Designing an antibody against a PIN domain protein

The target is a PIN domain-containing protein from Streptomycetaceae. Its site combines hydrophobic side chains from strands and helices with neighbouring loops, one rich in glycine and threonine. The binder is an antibody Fv. Every structure and change in binding described here comes from computation, not experiment.

Target sequence: MIILDTSAVTALASGHKALNALAVNVTASGDRLLVPALCLAQAEADHSGASRAVLGYPCTEVEPLGQIDAPAVGTMFRDGYGGIDTCHALYTALRRTGTGGMPILLTDDENRYPPGILAIGIDTPGMLGFH

Starting antibody: VH: QVQLQQSGAELVKPGASVKLSCKASGYTSITDSFYWVKQRPGQGLEWIGEIILFLNIINFNEKFKSKATLTVDKSSSTAYMQLSSLTSEDSAVYYCTRSNDRIYWGQGTLVTVSA VL: DIQMTQSPASLSVSVGETVTITCRASENIIILLAWYQQKQGKSPQLLVYAASNLADGVPSRFSGSGSGTQYSLKINSLQSEDFGSYYCQHHDYKLSTFGGGTKLEIK

Heavy-chain residues carry H:, light-chain residues L:, and target residues no prefix; numbering runs sequentially along each chain. Each design modifies the reference, the best sequence so far, which is initially the starting antibody.

1. Do L:Leu32Arg and L:His91Leu impair binding to the target? No, they are predicted to improve it. In CDR-L1, the arginine keeps the leucine's packing against Leu94 and Thr97 and adds a hydrogen bond to the Gly116 backbone. Its long stem and polar tip plausibly suit a spot where hydrophobic surface meets exposed backbone. In CDR-L3, L:Leu91 lies against Gly98, whereas the histidine touched Met102. Neither substitution can be credited alone, and both enter the reference.

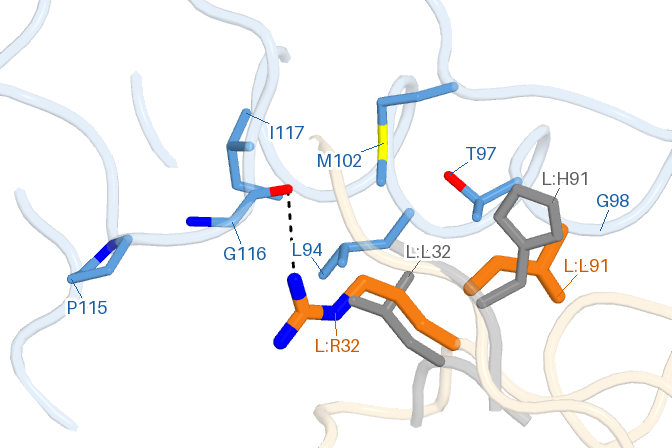
L:Leu32Arg and L:His91Leu near Leu94, Thr97, Gly98, Met102 and Gly116, with old side chains gray, new ones orange and target residues blue. The close-ups each come from a single predicted structure, whose polar contacts are dashed; the text goes by what most predictions agree on, which may be fewer bonds.

2. Is the antibody improved by L:Arg32Phe and L:Asn53Glu? It appears not; predicted binding worsens sharply. The phenylalanine packs against Leu94, Gly116 and Ile117, but gives up Thr97 and cannot make the arginine's hydrogen bond, which may be costly. In CDR-L2, the asparagine only grazed Arg95, and the glutamate finds no lasting contact despite its complementary charge. The reference stands.

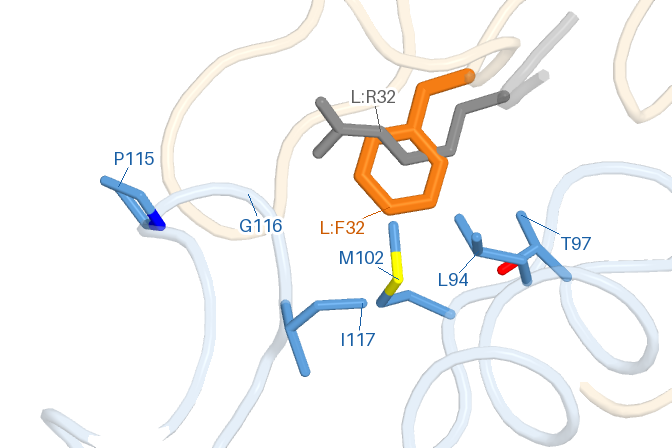
L:Arg32Phe beside Leu94, Thr97, Gly116 and Ile117.

3. Is it true that H:Phe54Trp, H:Leu55Ile and L:Arg32Gly would leave binding unaffected? No, it is predicted to drop steeply, and no reliable bound arrangement emerges. In the reference, the CDR-H2 pair covers a hydrophobic patch: H:Phe54 meets Ile2, Leu22, Ile104, Leu128 and Phe130, while H:Leu55 meets Ile104, Leu118, Ile120 and Met127. Reshaping both while deleting the arginine side chain may disturb the hold of both chains at once.

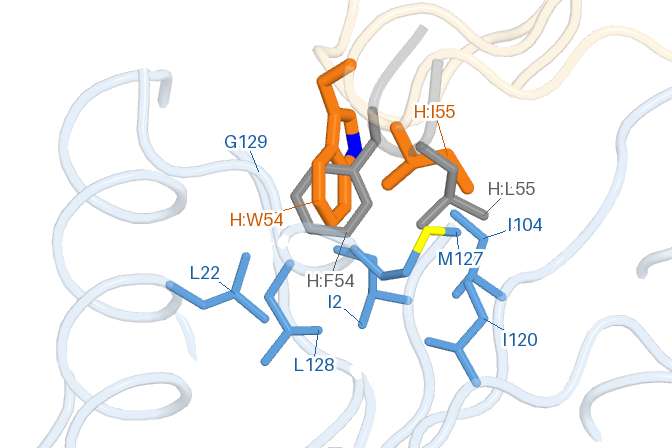
H:Phe54Trp and H:Leu55Ile among Ile2, Leu22, Ile104, Ile120 and Met127.

4. Does the variant with H:Ser99Leu and L:Asp92Leu enhance binding? No, it greatly reduces predicted binding. In CDR-H3, the serine rests on Gly100 and hydrogen-bonds to the Gly101 backbone; the leucine merely brushes Gly101. H:Ile103 also loses its backbone bond with Thr99, although H:Asn100 gains one with Gly101. This glycine-rich loop probably suits a small polar neighbour. In CDR-L3, L:Leu92 touches Gly116 just as the aspartate did.

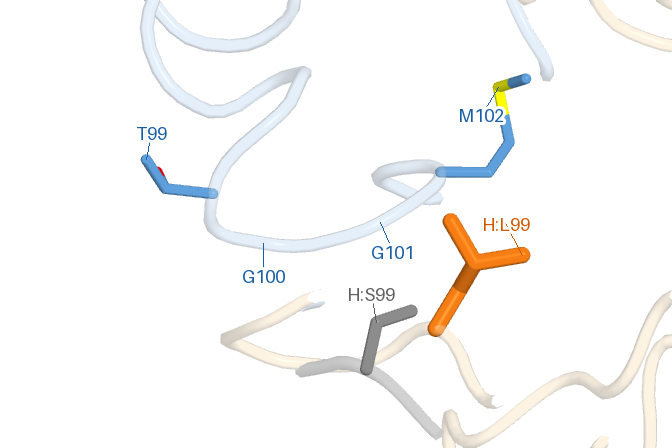
H:Ser99Leu beside Thr99, Gly100 and Gly101.

5. Do H:Thr31Phe and L:Ala50Tyr impair binding? Yes, severely in the prediction, which yields no dependable complex. The CDR-H1 threonine had packed against Ile2, while the CDR-L2 alanine sat against Arg95 and shared a backbone hydrogen bond with Thr97. Such close approaches may leave no room for aromatic rings, though either substitution could be responsible.

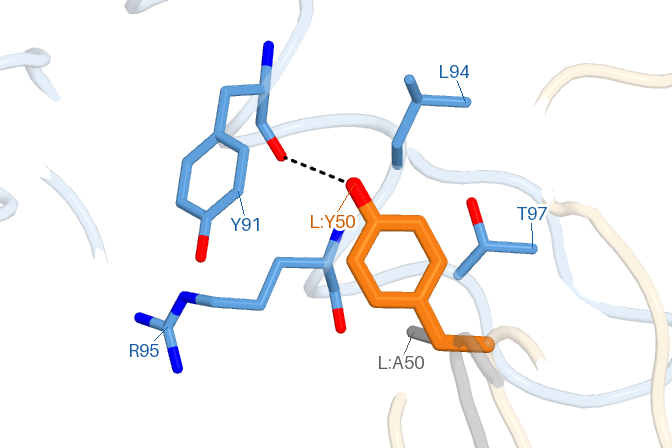
L:Ala50Tyr near Leu94, Arg95 and Thr97.

6. Is the antibody improved by H:Phe54Val and H:Ile103Gln? It appears not; modelled binding worsens. Where the phenylalanine spanned the hydrophobic patch, the valine scarcely reaches Ile104, suggesting that hydrophobicity without reach is insufficient. In CDR-H3, the glutamine still packs against Thr99 and bonds to its backbone, but loses the isoleucine's contact with Gly100.

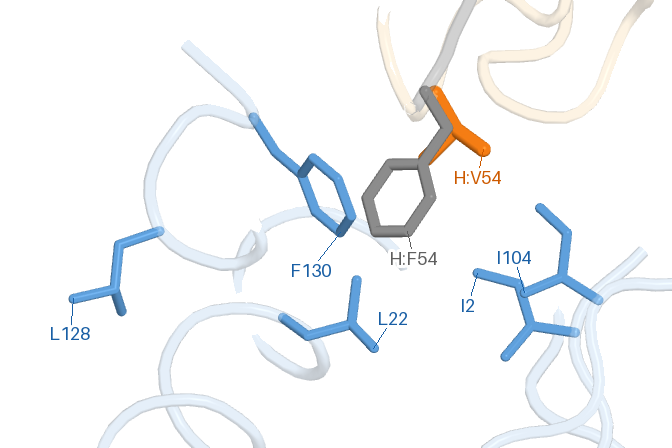
H:Phe54Val facing Ile2, Leu22, Ile104 and Phe130.

7. Would H:Thr31Asn and L:Ile31Val leave binding unaffected? No, it is expected to fall a long way. The asparagine keeps Ile2 and adds packing and a backbone hydrogen bond at Met1. In CDR-L1, however, the shorter valine loses the isoleucine's hold on Leu94, and L:Leu91 leaves Gly98. Lost light-chain packing may contribute, but the contacts do not readily explain so large a drop.

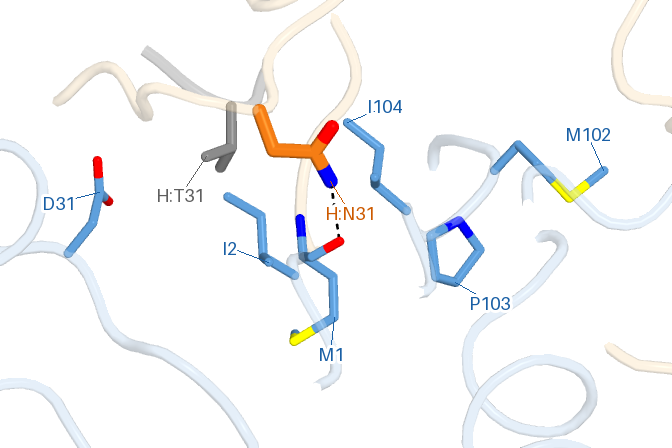
H:Thr31Asn beside Met1, Ile2 and Asp31.

8. Does the variant with H:Leu55Trp and H:Ser99Gln enhance binding? No, it reduces predicted binding. The tryptophan trades Leu118 for Ile2 and hydrogen-bonds to the backbone of Gly126 and Met127. Yet its neighbour H:Phe54 loses Ile2 and Ile104, so the larger ring may compete for the same surface. The glutamine touches Gly101 without the serine's hydrogen bond or Gly100 packing.

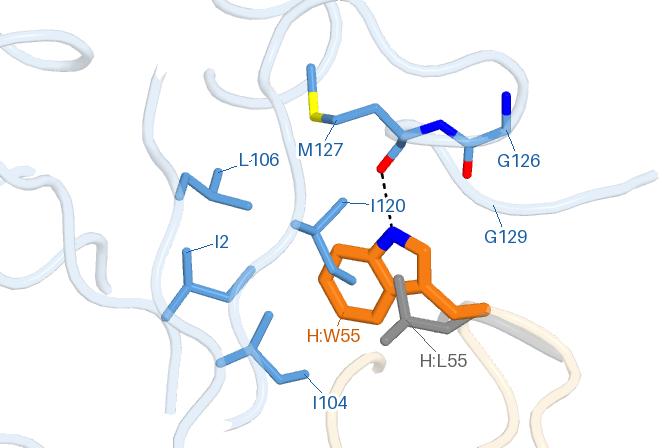
H:Leu55Trp among Ile2, Ile104, Ile120, Gly126 and Met127.

9. Do H:Phe54Asn and H:Leu55Phe impair binding? Yes, it is predicted to weaken. H:Phe55 covers much the same ground as the leucine, exchanging Leu118 for Leu128, but the small, polar H:Asn54 retains only Phe130. Moving the aromatic ring one position along apparently does not replace its packing against Ile2 and Leu22.

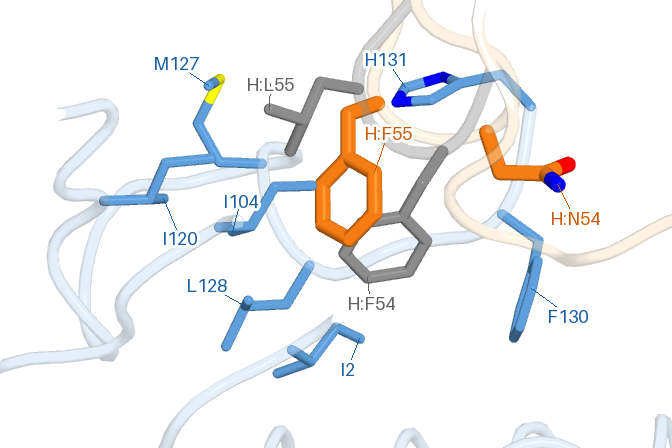
H:Phe54Asn and H:Leu55Phe near Ile2, Ile104, Ile120, Met127 and Phe130.

10. Is the antibody improved by L:Tyr49Trp and L:Tyr93Phe? It appears not; predicted binding deteriorates badly, with no trustworthy placement on the target. The framework residue L:Tyr49 had lain against Gly98 and Thr99. In CDR-L3, L:Tyr93 packed on Gly116 and Leu118 and bonded backbone to backbone with Gly116. Phenylalanine could keep that bond in principle, so the bulkier tryptophan is a suspect, but the cause remains unresolved.

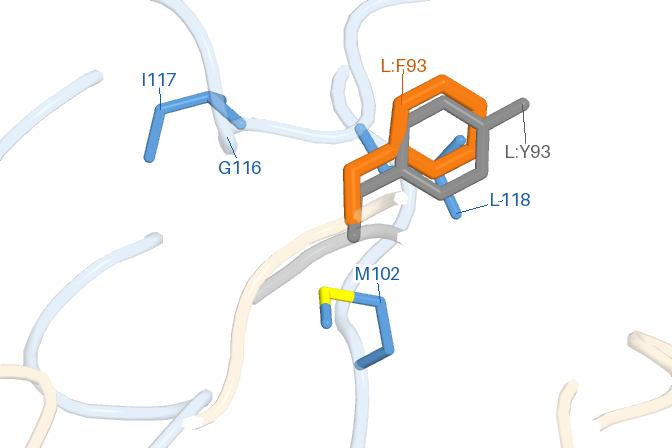
L:Tyr93Phe beside Gly116, Ile117 and Leu118.

11. Is it true that H:Ser29Tyr and H:Ser99Asp would leave binding unaffected? No, computed binding drops. In CDR-H1, the tyrosine replaces a hydrogen bond to Asp31 with packing alone. The aspartate bonds to the backbone of Gly100 and Gly101, but holding a charge there may carry a cost in displaced water. H:Phe54 also shifts its contacts, and H:Leu55 loses Ile104 and Leu118.

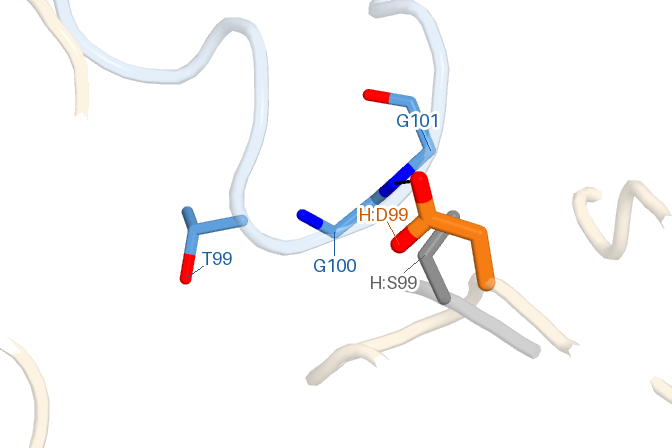
H:Ser99Asp beside Thr99, Gly100 and Gly101.

12. Does the variant with H:Ile30Val, L:Asn53Gly and L:Leu91Ile enhance binding? No, predicted binding is reduced. The CDR-H1 valine touches the target's Ser29 instead of Phe130, and the glycine abandons the faint contact with Arg95. L:Ile91 keeps Gly98 and adds Thr97. Trimming side chains may cost more than that addition returns, and the reference is still design 1.

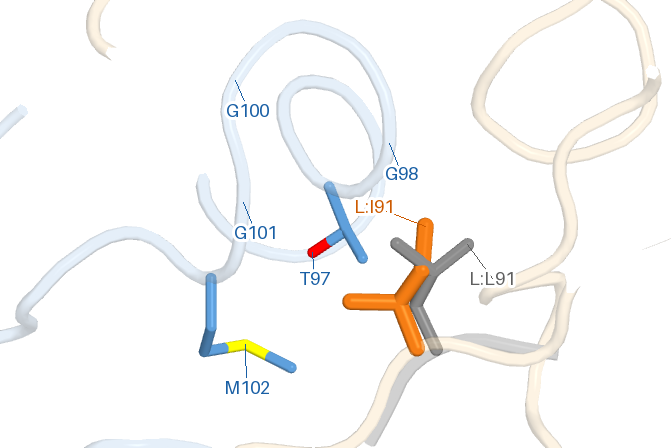
L:Leu91Ile near Thr97, Gly98 and Met102.

13. Do L:Ile30Leu and L:Asp92Leu impair binding? No, the prediction is that they improve it. The CDR-L1 isoleucine touched only Leu94, whereas leucine, branching farther from the backbone, also reaches the rings of Tyr81 and Pro114. L:Leu92 stays against Gly116, and the heavy chain gains contacts with Met102. Broader hydrophobic packing is a plausible explanation, and both substitutions join the reference. Since L:Asp92Leu is tolerated here, H:Ser99Leu becomes the likelier culprit in design 4.

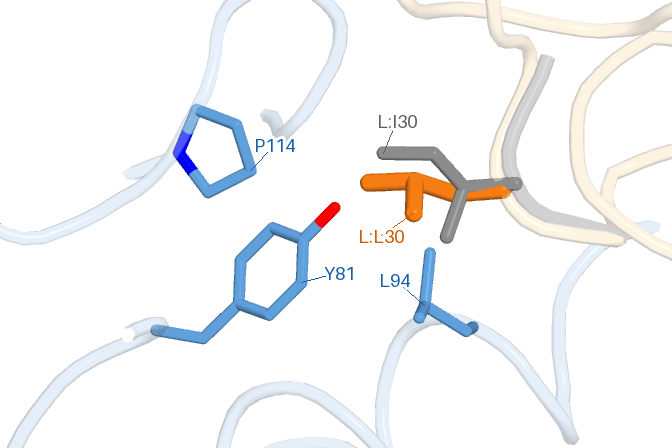
L:Ile30Leu among Tyr81, Leu94 and Pro114.

14. Is the antibody improved by H:Thr28Leu, H:Asn56Asp and L:Leu92Asp? It appears so; predicted binding strengthens. Position H:28 in CDR-H1 has no steady contact before or after, H:56 in CDR-H2 loses a glancing one with His131, and the restored L:Asp92 still touches Gly116. Nearby, H:Ile30 returns to Phe130, and H:Thr31 moves its hydrogen bond from Met1 to Asp31. Any benefit may be indirect, since the substituted residues' own contacts do not explain it. This design becomes the reference.

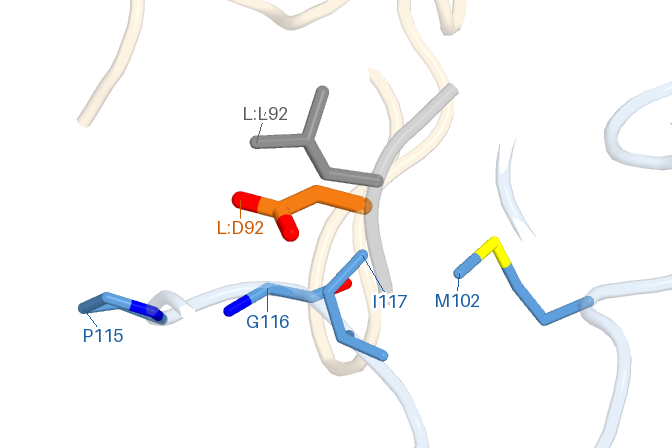
L:Leu92Asp near Pro115, Gly116 and Ile117.

15. Would H:Thr31Met and H:Phe54Glu leave binding unaffected? No, it is predicted to fall sharply. The methionine keeps Ile2 and Asp31 and adds Met1, but loses the threonine's hydrogen bond. The glutamate retains only Ile104 from the phenylalanine's broad footprint, and its charge is probably ill suited to that hydrophobic surface. The reference is unchanged.

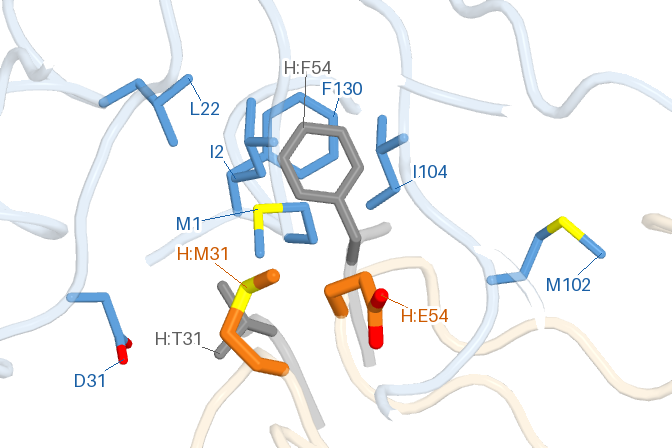
H:Thr31Met and H:Phe54Glu near Met1, Ile2, Asp31, Ile104 and Phe130.

The best overall is design 14, predicted to bind far better than the starting antibody, with a confidently modelled interface. It carries H:Thr28Leu, H:Asn56Asp, L:Ile30Leu, L:Leu32Arg and L:His91Leu.

Final antibody: VH: QVQLQQSGAELVKPGASVKLSCKASGYLSITDSFYWVKQRPGQGLEWIGEIILFLDIINFNEKFKSKATLTVDKSSSTAYMQLSSLTSEDSAVYYCTRSNDRIYWGQGTLVTVSA VL: DIQMTQSPASLSVSVGETVTITCRASENILIRLAWYQQKQGKSPQLLVYAASNLADGVPSRFSGSGSGTQYSLKINSLQSEDFGSYYCQHLDYKLSTFGGGTKLEIK

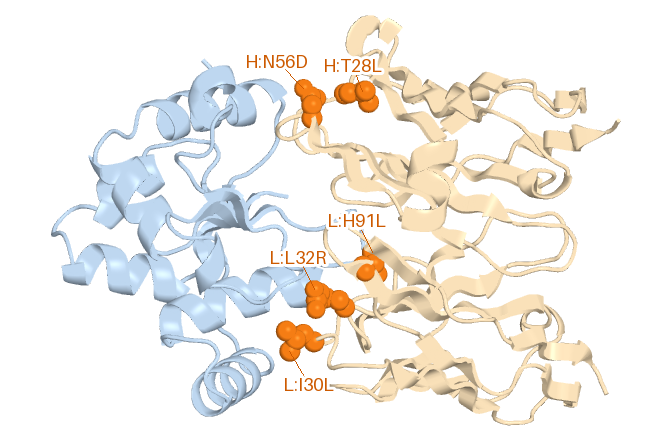
The whole final complex, with the target pale blue, the binder pale orange and side chains that differ from the start as orange spheres.

What, then, does this target want? Because substitutions always came in groups, each preference is an inference. The predictions favor phenylalanine at H:54, spanning the patch around Ile2, Leu22, Ile104 and Phe130, with leucine at H:55 and isoleucine at H:30 alongside. Around Leu94, they favor the aliphatic L:Leu30 and L:Ile31, plus L:Arg32, which both packs and bonds to the Gly116 backbone.

They also favor small hydroxyl-bearing side chains at H:29 and H:31 beside Asp31, and serine at H:99 against the glycine-rich loop. H:Ile103, L:Tyr49, L:Ala50 and L:Tyr93 are best kept where they meet the target's loops, while L:92 accepts aspartate or leucine. The predictions argue against shrinking, enlarging or charging H:54, adding bulk at H:31, H:99 or L:50, and trading away hydrophobic packing for extra hydrogen bonds.